# Side-chain changes in a nanobody designed against ComFB

The starting design is a 121-residue nanobody modelled against the late competence development protein ComFB from Planktothrix. It sits across a short target loop and the nearby helices. All structures and binding effects described here are computed, not measured.

Target sequence: MKNIQQNEPVYGFRNAMEELALEELERQLQNLPPELVQSINQIDVITYALNRLPPLYASTEEGYQWQQQQARKSMKGFIYRMIKLSIKVSQRQGKVFSIPLKVSQQLIGQDLKFLSENS

Starting nanobody: QVQLQESGGGLVQAGGSLRLSCAASRSISGDYSMNWYRQPPGMQRELVATIIDDDNTYYADSVKGRFTISRDRARNTVYLQMNSLKPEDTGVYYCNAIQYDSSRGSSTDYWGQGTQVTVSS

Numbering is sequential along each chain rather than by an antibody scheme, and residues belong to the nanobody unless marked as the target's.

In CDR1, Ser33 hydrogen-bonds to the backbone of target Asn31, which forms the loop with target Leu32 and Pro33. Asn35, Leu47, Thr50, Ile52 and Ile98 pack around this loop, and framework Tyr37 hydrogen-bonds to target Glu35. In CDR2, Asp53 forms a salt bridge with target Lys84, and Tyr58 rests on target Leu36 and Gln91. In CDR3, Tyr100 lies against target Arg27 and Gln30, and Ser107 hydrogen-bonds to the latter's backbone.

## 1. Serine 33 to leucine, tyrosine 58 to tryptophan

With these changes, the modelled interaction gets far weaker than in the starting design. The variant cannot be placed reliably, so its contacts are unknown. Leucine lacks the hydroxyl that bonds to target Asn31, and tryptophan adds bulk beside target Leu36; either could be responsible.

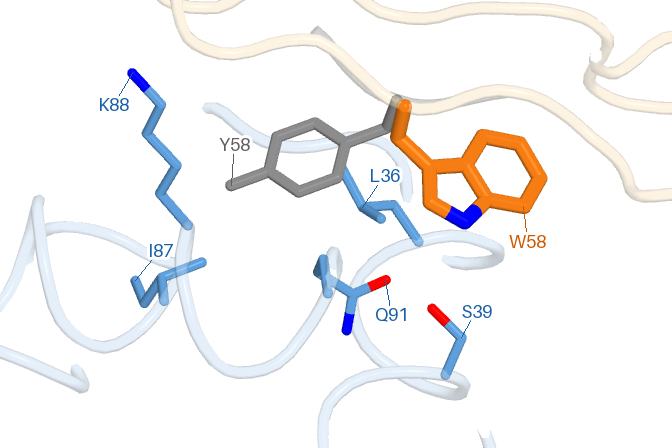
Tyrosine 58 (gray) to tryptophan (orange), overlaid on the earlier design's pose near target Leu36, Ile87 and Gln91 (blue). These views use one predicted model apiece and draw its polar contacts as dashes; the text counts only contacts that most of the models share.

## 2. Tyrosine 100 to glutamine

This CDR3 change leaves the modelled interaction about the same, and the starting design stays. Glutamine gives up packing on target Gln30 but hydrogen-bonds to the side chain and backbone of target Arg27, apparently an even trade.

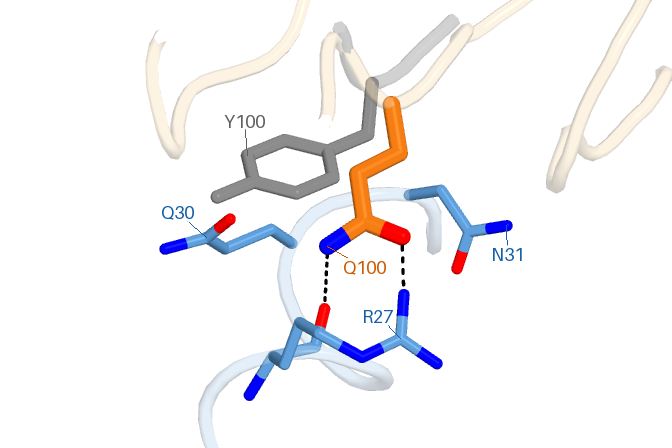
Tyrosine 100 to glutamine, with target Arg27, Gln30 and Asn31.

## 3. Aspartate 31 to glutamine

The calculation favors this CDR1 change, and the variant becomes the running best. Aspartate only grazes target Asn31 and Tyr80. Glutamine packs against target Asn31 and hydrogen-bonds both to it and to the backbone of target Arg27. Its longer reach probably helps, as does an amide that can donate hydrogen bonds. Elsewhere, Asp54 gains a salt bridge with target Lys84.

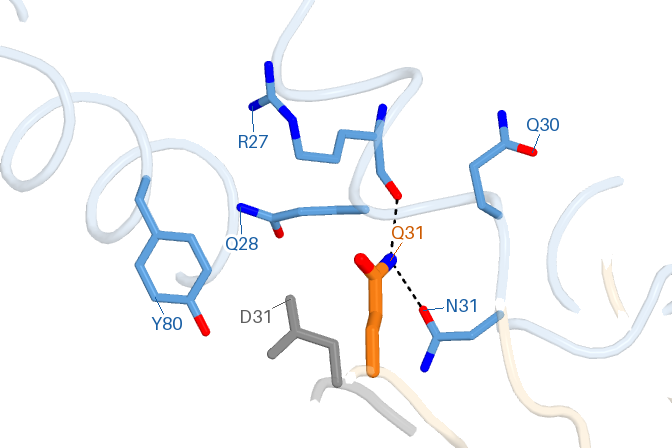
Aspartate 31 to glutamine, with target Arg27, Asn31 and Tyr80.

## 4. Tyrosine 58 to leucine

This CDR2 change makes the modelled interaction far weaker than in the running best. Leucine still touches target Leu36 and Gln91 but exchanges target Ile87 for Lys88. The broad aromatic ring may fill this space between helices better than a branched side chain.

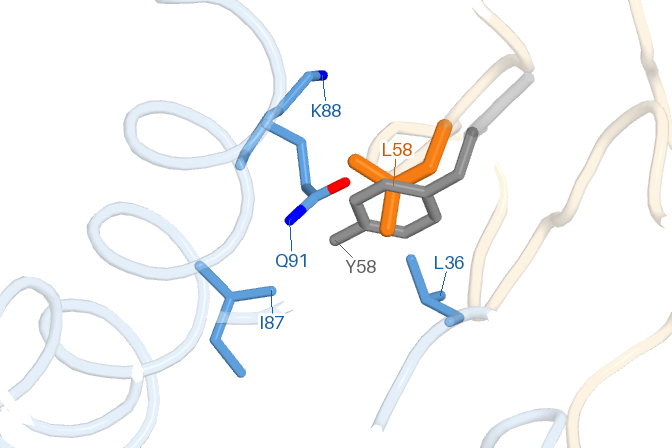
Tyrosine 58 to leucine, with target Leu36, Ile87, Lys88 and Gln91.

## 5. Glutamine 31 to leucine, tyrosine 58 to tryptophan

The pair is strongly disfavored by the calculation, and no dependable binding arrangement emerges. Leucine cannot supply glutamine's hydrogen bonds to target Arg27 and Asn31, and tryptophan may fit the tyrosine's site poorly, but the effects cannot be separated.

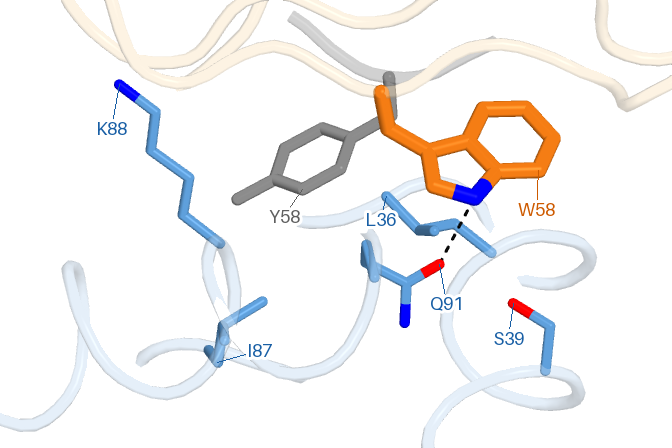
Tyrosine 58 to tryptophan, with target Leu36, Ser39, Ile87 and Gln91.

## 6. Tyrosine 32 to asparagine, aspartate 54 to glutamate

The modelled interaction gets stronger, and both changes join Gln31 in the running best. In CDR1, Asn32 keeps the backbone hydrogen bond to target Asn31. In CDR2, Glu54 makes no lasting contact; Asp55 takes over the salt bridge with target Lys84, and Ile52 regains packing on target Leu32. The benefit seems indirect, and neither change alone can be credited.

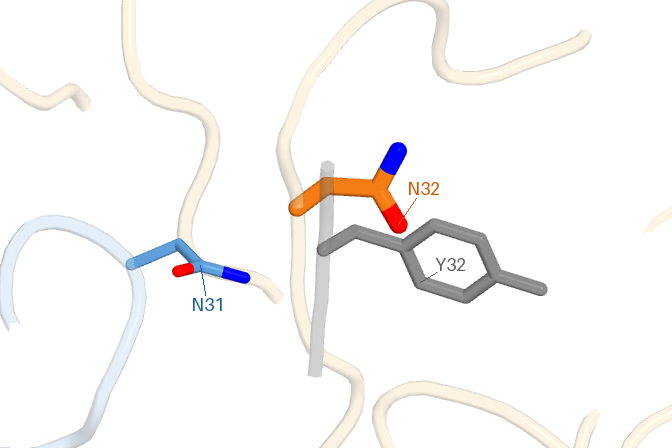
Tyrosine 32 to asparagine, with target Asn31.

## 7. Threonine 50 to valine, isoleucine 98 to phenylalanine

Together these changes leave the modelled interaction far weaker. In the running best, Thr50 touches target Leu36, and Ile98 touches target Asn31 and Pro33. The variant's placement is uncertain, so the lost hydroxyl and the larger ring are only possible causes.

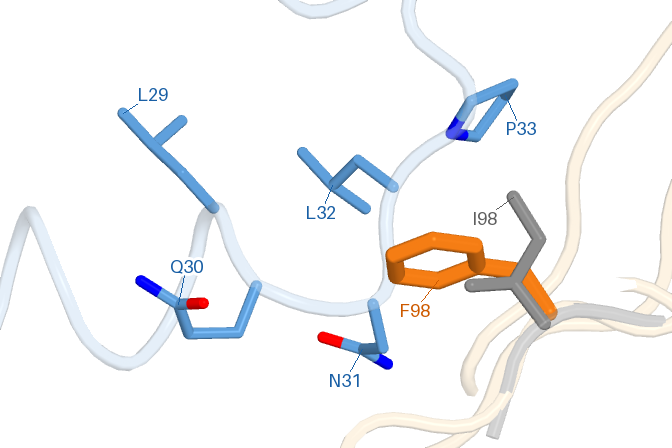
Isoleucine 98 to phenylalanine, overlaid on the earlier design's pose near target Asn31, Leu32 and Pro33.

## 8. Glutamine 31 to aspartate, asparagine 32 to tyrosine

Restoring these starting residues is strongly disfavored by the calculation. Asp31 forms a salt bridge with target Arg27 in place of glutamine's contacts, Tyr32 only brushes target Asn31, and Asp53 replaces Asp55 at target Lys84. The new charge pair apparently cannot make up for the lost hydrogen bonds.

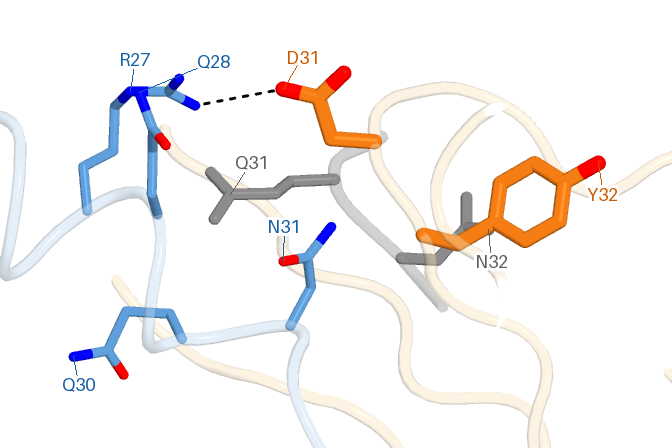
Glutamine 31 to aspartate and asparagine 32 to tyrosine, with target Arg27 and Asn31.

## 9. Asparagine 35 to serine, tyrosine 100 to glutamine

The modelled interaction gets far weaker with this pair, and the complex is too uncertain to interpret. Both side chains shrink, which could cost Asn35's packing on target Pro33 and Tyr100's on target Gln30.

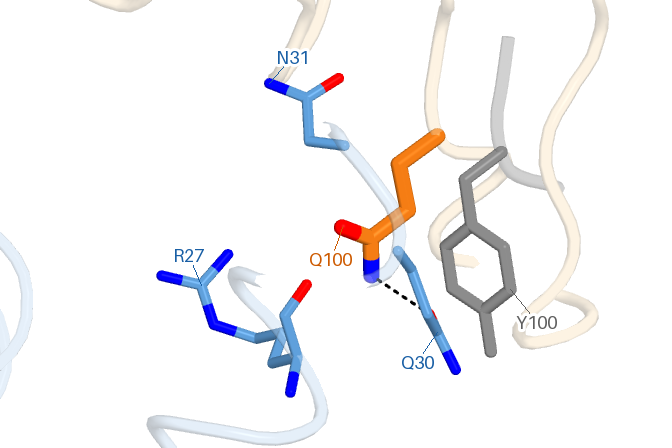
Tyrosine 100 to glutamine, with target Arg27, Gln30 and Asn31.

## 10. Tyrosine 58 to tryptophan, isoleucine 98 to leucine

The calculation strongly disfavors this variant. Tyr58 spans target Leu36, Ile87, Lys88 and Gln91, whereas tryptophan, despite its size, reaches only the first. Leu98 keeps target Asn31 but shifts from target Pro33 to Leu32. Asp55 and Thr57 also lose their bonds to target lysines, suggesting a wider disturbance.

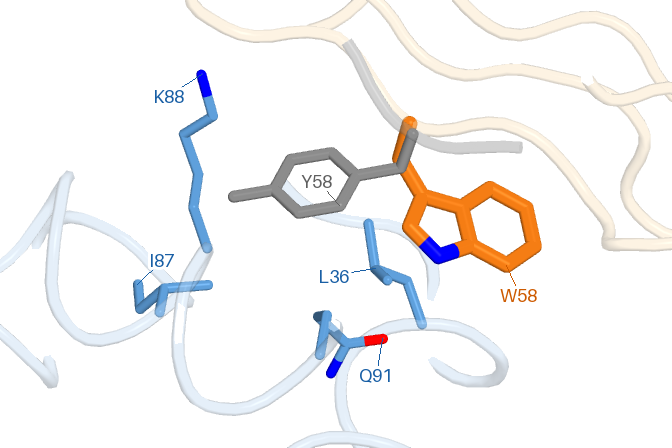
Tyrosine 58 to tryptophan, with target Leu36, Ile87, Lys88 and Gln91.

## 11. Threonine 57 to glutamate, tyrosine 58 to leucine

These CDR2 changes make the modelled interaction far weaker. Glu57 replaces a backbone hydrogen bond to target Lys88 with a salt bridge, while Leu58 again misses target Ile87. Variant 4 suggests that the leucine could be enough to explain the decline.

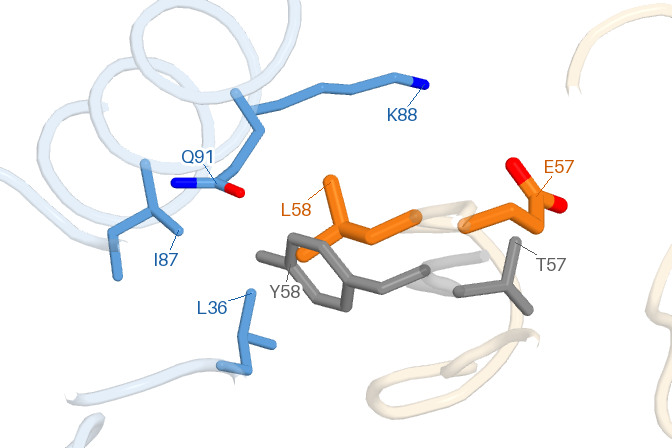
Threonine 57 to glutamate and tyrosine 58 to leucine, with target Leu36, Ile87 and Lys88.

## 12. Threonine 57 to asparagine, tyrosine 58 to alanine

This combination is heavily disfavored by the calculation, which finds no convincing placement. Alanine removes the ring that spans the target helices, a plausible cause, though asparagine might also disturb the backbone bond to target Lys88.

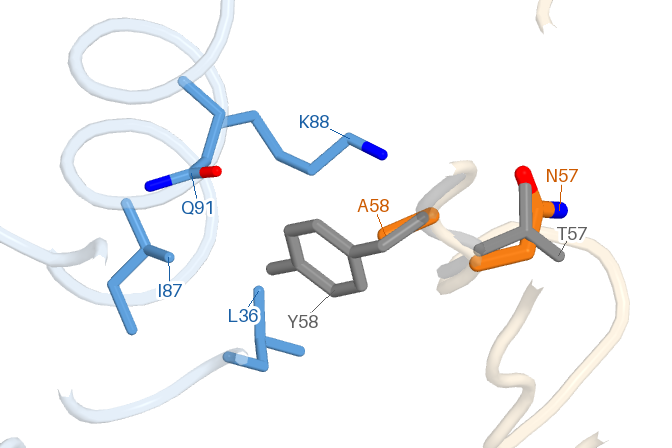
Threonine 57 to asparagine and tyrosine 58 to alanine, overlaid on the earlier design's pose near target Leu36, Ile87 and Lys88.

## 13. Glutamine 31 to tyrosine, tyrosine 100 to asparagine

With these changes the modelled interaction gets weaker. Tyr31 packs against target Gln28, Asn31 and Tyr80 but makes none of glutamine's hydrogen bonds. Asn100 leaves target Gln30 and bonds to the backbone of target Arg27. Either exchange may contribute.

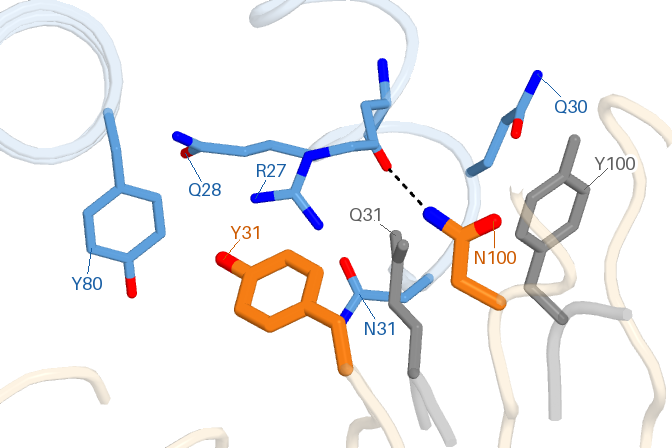
Glutamine 31 to tyrosine and tyrosine 100 to asparagine, with target Arg27, Gln28, Asn31 and Tyr80.

## 14. Glutamine 31 to threonine

Threonine is disfavored by the calculation. It keeps the packing on target Asn31 but loses the hydrogen bonds, probably because it is too short. A new bond from Tyr100 to target Gln30 does not appear to compensate.

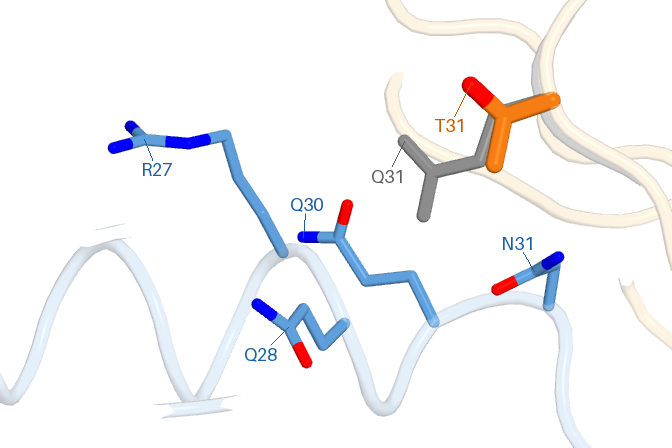
Glutamine 31 to threonine, with target Arg27, Gln30 and Asn31.

## 15. Serine 33 to glycine

This single change makes the modelled interaction far weaker and leaves the nanobody's position unresolved. Glycine removes the hydroxyl that bonds to the backbone of target Asn31 and may also loosen CDR1.

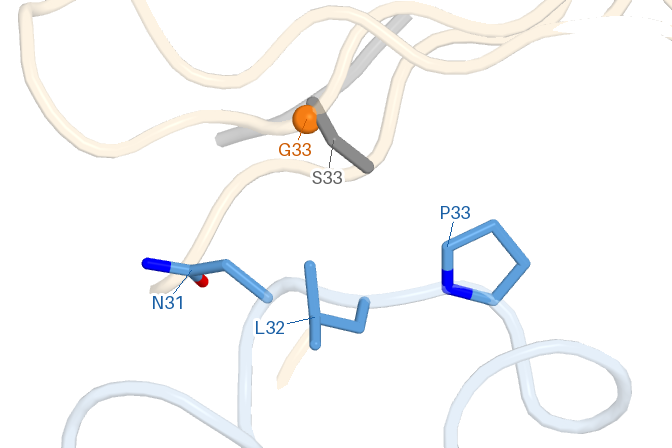
Serine 33 to glycine, with target Asn31, Leu32 and Pro33.

## 16. Tyrosine 100 to glutamine

Made on the running best, this change is strongly disfavored by the calculation. Gln100 trades packing on target Gln30 for a bond to the backbone of target Arg27. Gln31 loses its own bond to that backbone and its packing on target Asn31, and Asp55 loses its salt bridge. The glutamines may compete for one site, which would explain why the change is neutral in variant 2, where position 31 is aspartate.

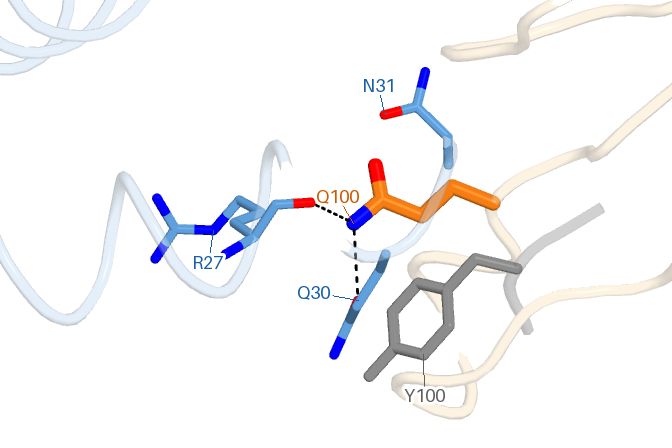
Tyrosine 100 to glutamine, with target Arg27, Gln30 and Asn31.

## 17. Asparagine 32 to aspartate

The modelled interaction gets far weaker with aspartate here. Asp32 loses the backbone hydrogen bond to target Asn31, and neighboring Gln31 loses its contacts with target Arg27 and Asn31. Since the side chain's size hardly changes, the added charge may be rearranging CDR1.

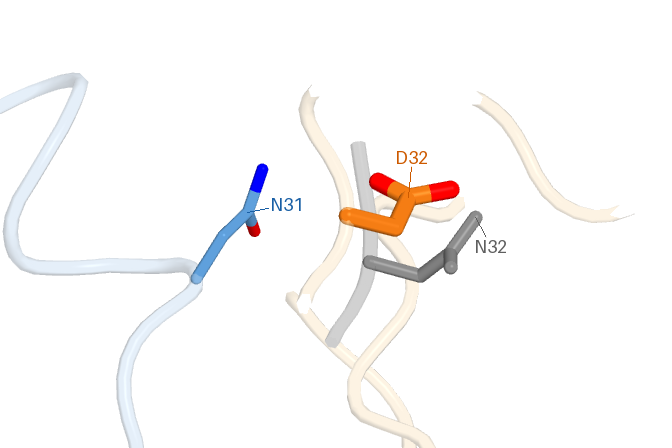
Asparagine 32 to aspartate, with target Asn31.

## The final design and what the target wants

Variant 6 is the overall best, carrying aspartate 31 to glutamine, tyrosine 32 to asparagine and aspartate 54 to glutamate. Its modelled interaction is far stronger than the starting design's, and its interface is predicted with moderate confidence.

Final nanobody: QVQLQESGGGLVQAGGSLRLSCAASRSISGQNSMNWYRQPPGMQRELVATIIDEDNTYYADSVKGRFTISRDRARNTVYLQMNSLKPEDTGVYYCNAIQYDSSRGSSTDYWGQGTQVTVSS

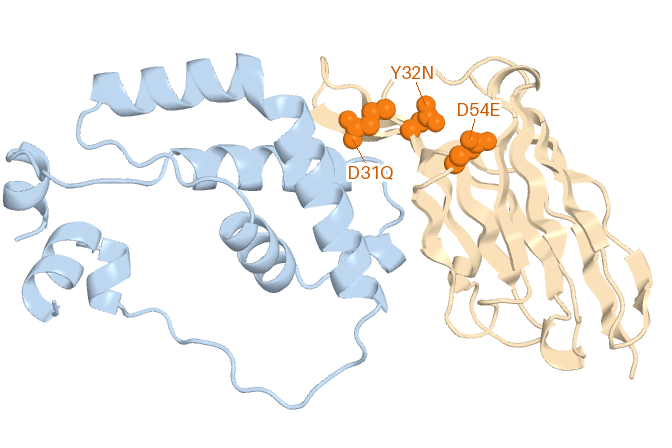
The final complex, with the target pale blue, the nanobody pale orange and the side chains that differ from the start as orange spheres.

The predictions favor neutral hydrogen-bonding residues around target Asn31: a long amide at nanobody position 31, asparagine rather than aspartate at 32, and serine at 33. They also favor tyrosine at 58, against target Leu36 and Ile87, and, once Gln31 is present, tyrosine at 100, against target Gln30.

Asn35, Thr50 and Ile98 pack around the target loop and are changed only in pairs, so their individual needs remain uncertain. Tyr37, Leu47, Ile52, Ser107 and the Asp55 salt bridge also contribute contacts but are never tested directly.

The calculation disfavors removing CDR1's hydrogen bonds, placing negative charge at 31 or 32, and pairing glutamines at 31 and 100. It also disfavors every variant that replaces Tyr58, whether with a smaller or a larger side chain.